User: How can an antibody grip a site where exposed hydrophobic side chains sit among charged groups and backbone atoms that need polar partners? The target is a bacterial toxin.

Target sequence: MKTIVWDNEKNLKLKAERGVSFEDVLFHIMRGDILDLLGHPGKKHKHQQLMVVRINDYAYLVPFVETENEILLKTIIPSRKATKNYLSEDE

Starting Fv, heavy and light variable domains: VH: QVQLQQSGPRLVRPSQTLSLTCAISGDSVTGDVLFWNWIRQSPSRGLEWLGYTRYTSEWQNDYAVSVKSRITVNPDTSRNQFTLQLNSVTPEDTALYYCARRRIGMSFYYWGQGTLVTVSS VL: QSALTQPASVSGSPGQSITISCTGTSSDVVFMNLLSWYQQHPDKAPKVLLYYVNKRPSGVSSRFSGSKSGNTASLTISGLQAEDQADYHCSSYAPSSGFVFGGGTKLTVL

Predicted complex (target, then binder):
Amino acid sequence: MKTIVWDNEKNLKLKAERGVSFEDVLFHIMRGDILDLLGHPGKKHKHQQLMVVRINDYAYLVPFVETENEILLKTIIPSRKATKNYLSEDE
Amino acid sequence: QVQLQQSGPRLVRPSQTLSLTCAISGDSVTGDVLFWNWIRQSPSRGLEWLGYTRYTSEWQNDYAVSVKSRITVNPDTSRNQFTLQLNSVTPEDTALYYCARRRIGMSFYYWGQGTLVTVSS
Amino acid sequence: QSALTQPASVSGSPGQSITISCTGTSSDVVFMNLLSWYQQHPDKAPKVLLYYVNKRPSGVSSRFSGSKSGNTASLTISGLQAEDQADYHCSSYAPSSGFVFGGGTKLTVL
Repeated sequence: MKTIVWDNEKNLKLKAERGVSFEDVLFHIMRGDILDLLGHPGKKHKHQQLMVVRINDYAYLVPFVETENEILLKTIIPSRKATKNYLSEDE
Repeated sequence: QVQLQQSGPRLVRPSQTLSLTCAISGDSVTGDVLFWNWIRQSPSRGLEWLGYTRYTSEWQNDYAVSVKSRITVNPDTSRNQFTLQLNSVTPEDTALYYCARRRIGMSFYYWGQGTLVTVSS
Repeated sequence: QSALTQPASVSGSPGQSITISCTGTSSDVVFMNLLSWYQQHPDKAPKVLLYYVNKRPSGVSSRFSGSKSGNTASLTISGLQAEDQADYHCSSYAPSSGFVFGGGTKLTVL
């Protein structure tokens, strides 16, 4: 299994500013709370993919980059749209 | 009711471009929770995902590594359809080609009827 | 070379339960919780039976159930019926490959 890694300074900012951390993401990945995988929508980040992760009944977008040996998590974005689209029971 | 209707030629010569069309009824190619995919099936490789197009605020594509250098999936909003273009085909591209719709958070629920494409001299 | 391995065939008698396995063959992040199962009758497109390992779309019989343990997912068909004779495919996502499918399992109903 590839190692999941992140920038520690970014992680500290996420904890302080958004109340969520890459450790939270890792925990929920290991619990099977991944809802989807998407291509990154921005042109500047074509090499990145998006992981949709459920944390405390809310959906987060987690951009990541894959290398041969690692999955580098880039940030954690709370998403109201993703929460509606993935966590409602609507078709 | 969502339906996907495929069309396109069934015989393509080696080195030419394979082109297929998938017409959509009961849904919109611009639906922002939808992915419009091509998947092929052959005896030697089984089912093989090729790529998709989708619209959010812009058109986005993702393609399987095995065909990334030769594939384009294009939407056509005026006809509510999308196309597969696979360049420089060889006999190894002979397969039954399907278009399929995936909704975010779900699997390939709607499929076209399939088009058997033979690549041969 | 498939990232998902299935047995080539399985058989059972009407009324029995059978299980089809699907095992990830790579140690990279294969998101087995995104695993789906498809049924395919001859000359027909695949039909989704399960997604997210064990969720049934509307209209799929409760005779089809799914589970996962580690890197292996299982499709169980209970109360086997003649019309269940078909090919069965698993599918998941691998970041290095995109969507991947197992090689398929032919189910024969005796």

Expert: It has to cover the greasy surface while compensating polar groups for the water they lose. All structures and binding outcomes here are computational estimates, not measurements. Numbering runs sequentially along each chain, and each mutant is built on and compared with the baseline, the best design so far.

User: What does heavy G105S/light P95F do?

Expert: It ranks far lower than the start. Originally, the heavy G105 backbone hydrogen-bonds to target D36, and light P95 rests against target F64. Either larger side chain might cause crowding, but the mutant has no reliable pose to inspect.

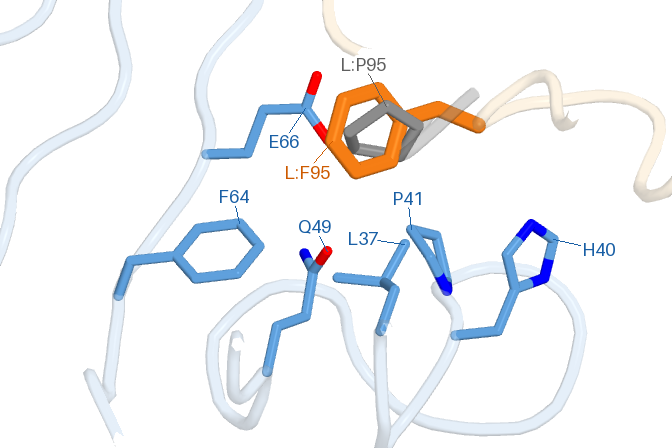
Light P95F near target Q49, F64 and E66, with the old side chain gray, the new one orange and target residues blue. Throughout, dashed lines are the polar contacts of just the one model drawn; some don't hold up in repeat predictions, and the text doesn't count them.

User: And heavy R102K/light F31Y?

Expert: This ranks higher and becomes the baseline. In CDR-L1, light Y31 keeps the ring's packing on target I34 and L37 and adds a hydrogen bond to target E66. That may outweigh heavy K102 only grazing target D36, where arginine makes a salt bridge.

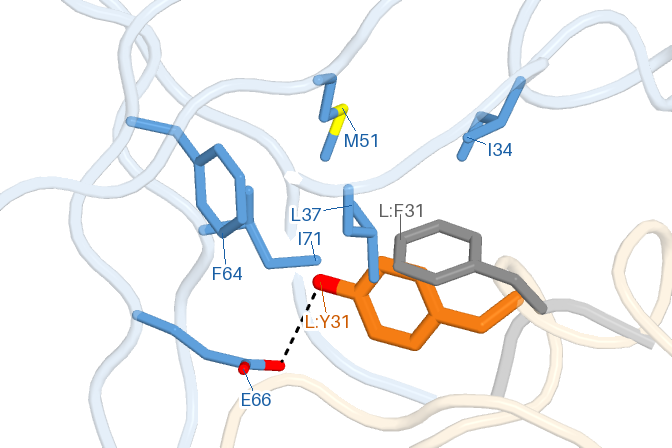
Light F31Y beside target I34, L37 and E66.

User: How about light Y31V/L34V?

Expert: The pair is predicted to be severely damaging. Both baseline residues cover target I34 and L37. Valines plausibly fall short of this hydrophobic patch, though no dependable pose emerges.

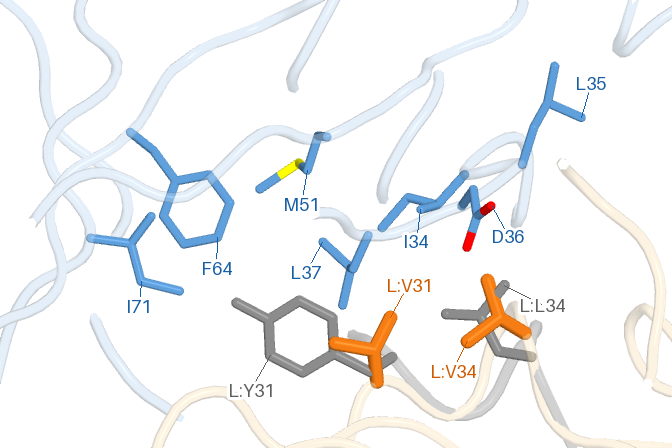
Light Y31V/L34V near target I34, L35 and L37.

User: What happens with light Y31G/P95G?

Expert: It ranks far lower. Light G31 has no stable target contact, and light G95 only brushes the surface where proline packs on target L37, F64 and E66. Light N33 also loses its hydrogen bonds. Glycines probably both remove packing and loosen the loops.

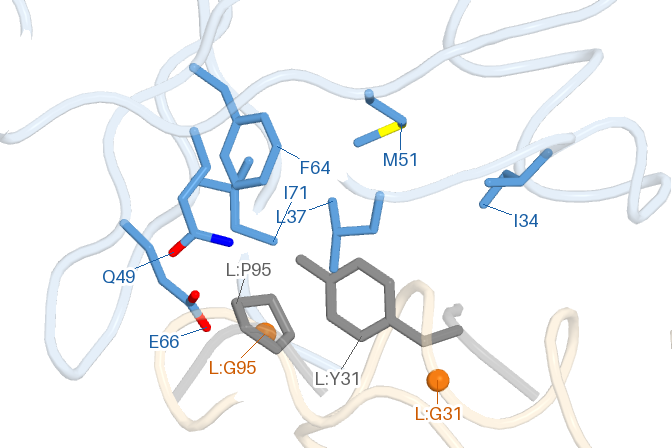
Light Y31G/P95G near target I34, L37, F64 and E66.

User: And heavy R54N/R103E?

Expert: This is predicted to impair binding greatly. Heavy N54 loses a faint contact with target L38. Heavy E103 meets target K81 and hydrogen-bonds to target N85, which arginine only skims. The pose changes, however, and these contacts do not explain the drop.

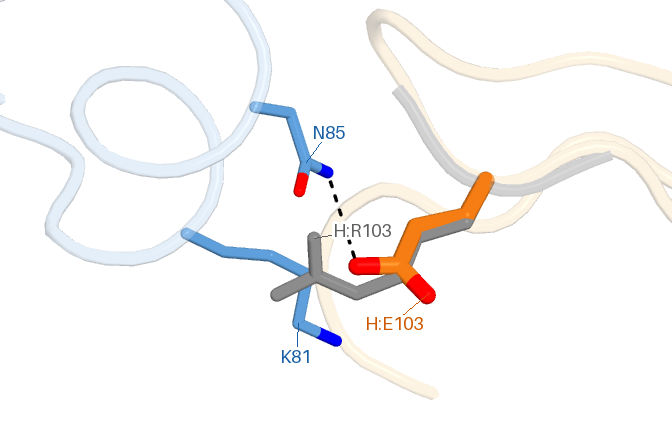
Heavy R103E near target K81 and N85, with the old binder laid onto the new pose.

User: How does heavy D32W/F35Y fare?

Expert: It ranks far lower, with no trustworthy pose. In CDR-H1, heavy D32 forms a salt bridge with target K81, while heavy F35 lightly touches target L38. Tryptophan cannot replace that charge pairing, which may contribute.

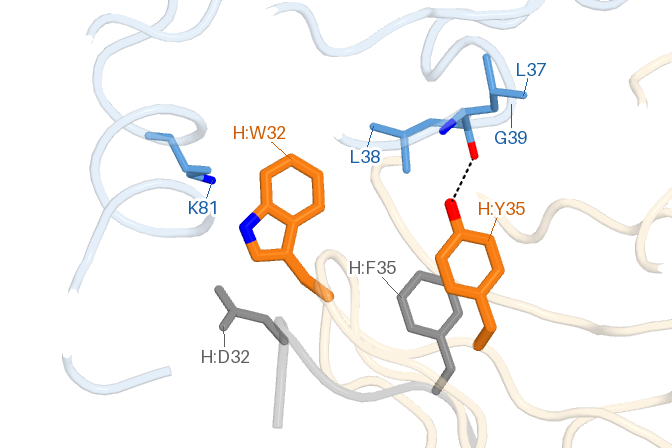
Heavy D32W/F35Y near target L38 and K81.

User: What about light Y31F/P95V?

Expert: The prediction is deleterious. Light F31 still covers target I34 and L37 but cannot hydrogen-bond to target E66. Light V95 keeps proline's contacts with target F64 and E66 but loses L37. The missing hydroxyl is a plausible cost.

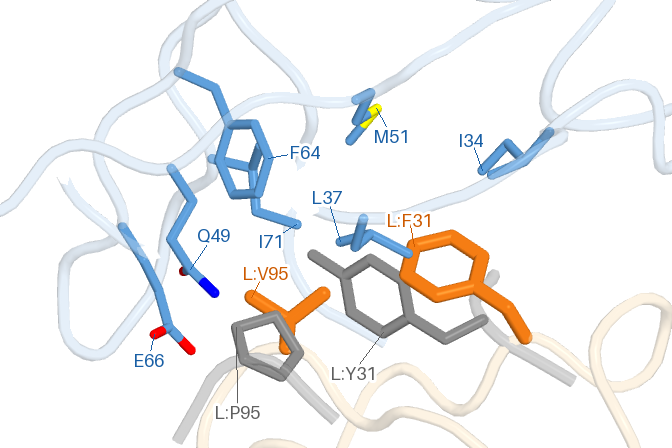
Light Y31F/P95V beside target L37, F64 and E66.

User: And heavy G105E/light S26L?

Expert: This mutant ranks far lower and cannot be placed confidently. In the baseline, heavy G105 lies close to target L35, D36 and Y86, and light S26 grazes target M1. Glutamate could crowd the glycine's site or repel target D36.

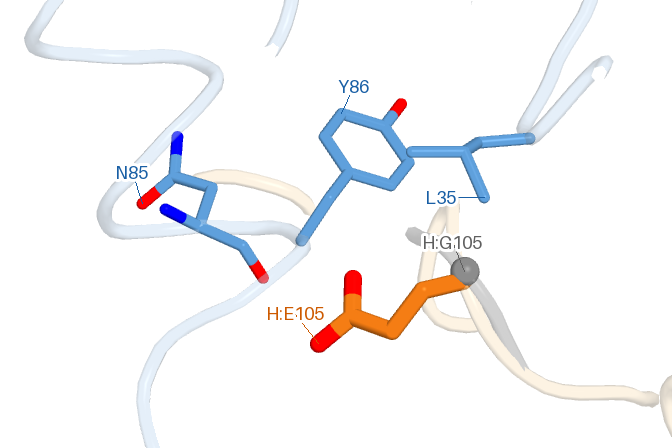
Heavy G105E near target L35, N85 and Y86, with the mutant laid onto the earlier pose.

User: What does heavy K102Y/light V30F do?

Expert: It is predicted to impair binding. Heavy Y102 gives up lysine's charge and its marginal contact with target D36. Light F30 loses valine's packing on target I29 and just reaches target M1. The pose shifts, obscuring either substitution's role.

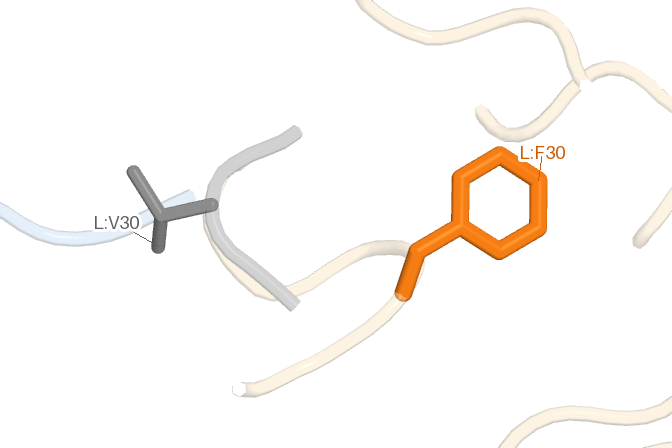
Light V30F, with the old binder laid onto the new pose and no target residue close enough to draw.

User: How about heavy F35W/light S27E?

Expert: It ranks lower. Heavy W35 packs more fully on target L38 than phenylalanine does, while light E27, like serine, hardly touches target K2. These contacts leave the decline unexplained.

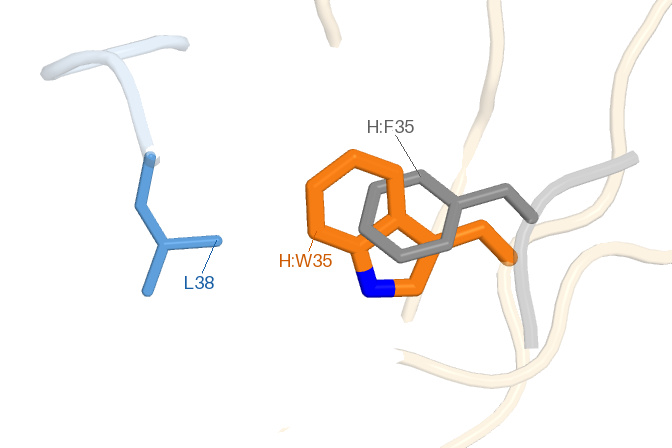
Heavy F35W beside target L38.

User: And light V29A/P95S?

Expert: The pair is predicted to be beneficial and joins the baseline. In CDR-L3, light S95 gives up proline's packing on target L37 and F64, stays against target E66 and hydrogen-bonds to target K2. Light A29 eases away from target M1. A small polar residue may suit this charged edge, though either substitution could contribute.

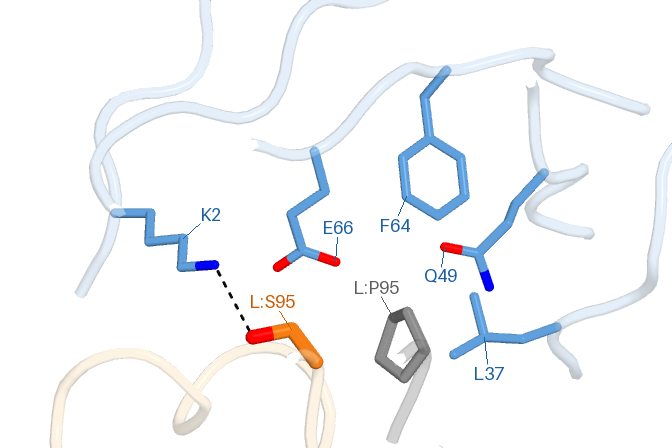
Light P95S near target K2, F64 and E66.

User: What happens with light Y31F/N33Q?

Expert: It ranks lower. Light F31 reaches more hydrophobic surface but loses the hydrogen bond to target E66. The longer light Q33 touches target G32 and I34 without asparagine's bonds to their backbone. Extra packing apparently fails to repay those polar losses.

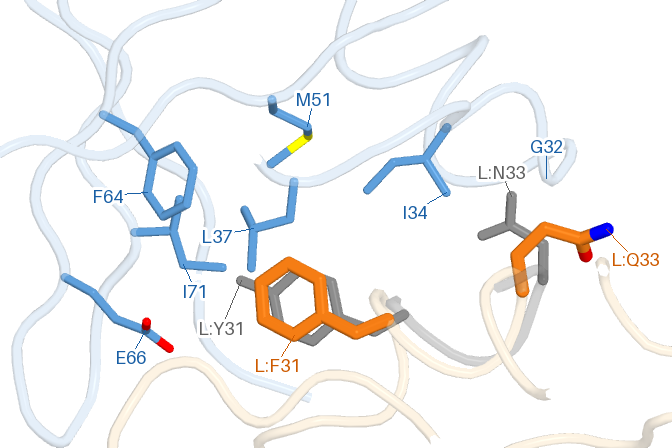
Light Y31F/N33Q beside target G32, I34 and E66.

User: And light Y52F/S95L?

Expert: This is predicted to be strongly deleterious. Light F52 still rests on target L35 but loses the bond to its backbone. Light L95 remains against target E66 without bonding to target K2. Removing both hydroxyls may leave polar groups poorly satisfied.

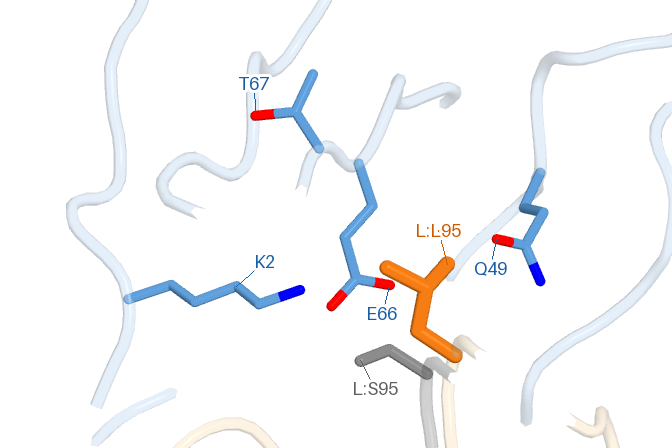
Light S95L near target K2, Q49 and E66.

User: How does heavy I104M/light L34W fare?

Expert: It ranks far lower. In the baseline, heavy I104 sits against target N85 and Y86, and light L34 against target I34, L35 and L37. Tryptophan may be too bulky or methionine too flexible, but there is no reliable pose to judge from.

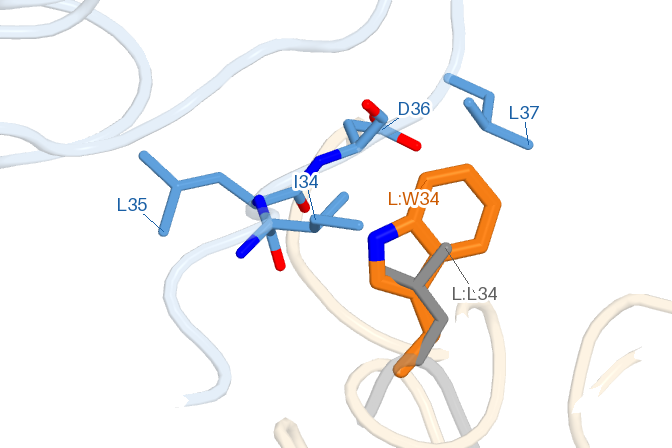
Light L34W near target I34, L35, D36 and L37.

User: What about heavy R54V/light N33Y?

Expert: It is predicted to be neutral, so the baseline stays. Heavy V54 loses only a glancing contact with target L38. Light Y33 trades bonds to the target G32 and I34 backbone for one to the target M30 backbone, plus broader packing, perhaps an even exchange.

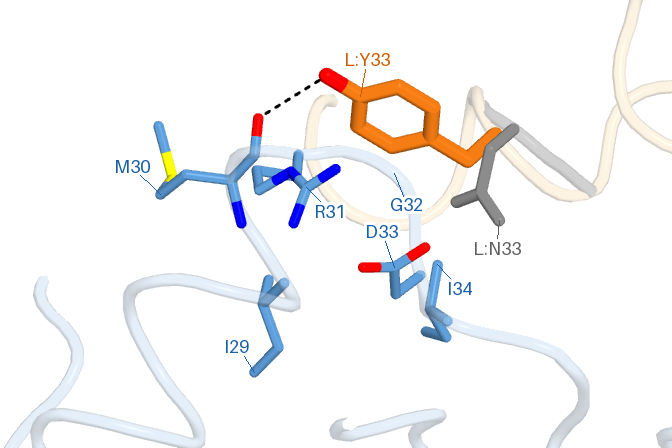
Light N33Y beside target M30, R31, G32 and I34.

User: Which design ranks highest overall?

Expert: The one carrying heavy R102K and light V29A/F31Y/P95S. It ranks far above the start, with a moderately confident predicted interface.

Its sequence: VH: QVQLQQSGPRLVRPSQTLSLTCAISGDSVTGDVLFWNWIRQSPSRGLEWLGYTRYTSEWQNDYAVSVKSRITVNPDTSRNQFTLQLNSVTPEDTALYYCARKRIGMSFYYWGQGTLVTVSS VL: QSALTQPASVSGSPGQSITISCTGTSSDAVYMNLLSWYQQHPDKAPKVLLYYVNKRPSGVSSRFSGSKSGNTASLTISGLQAEDQADYHCSSYASSSGFVFGGGTKLTVL

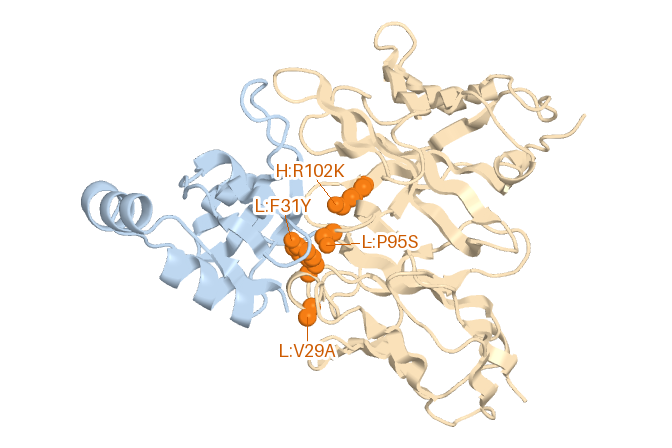
The whole final complex, with the target pale blue, the binder pale orange and side chains that differ from the start as orange spheres.

User: What does this target want from a binder?

Expert: The predictions favor hydrophobic packing bordered by well-placed hydrogen bonds, although paired substitutions make each position's preference an inference. On the light chain, Y31 and a medium-sized L34 cover target I34 and L37. Hydroxyls at light Y31, Y52 and S95 serve target E66, the L35 backbone and K2, respectively. Light position 33 appears to need a side chain that bonds to target backbone, as asparagine and tyrosine both do.

On the heavy chain, the predictions favor acidic D32 opposite target K81, aliphatic I104 against target N85 and Y86, and basic K102, which forms a salt bridge with target D36 in the final model. They argue against enlarging heavy G105, resizing light L34, removing the ring at light position 31, or trading these polar partners for hydrophobic bulk.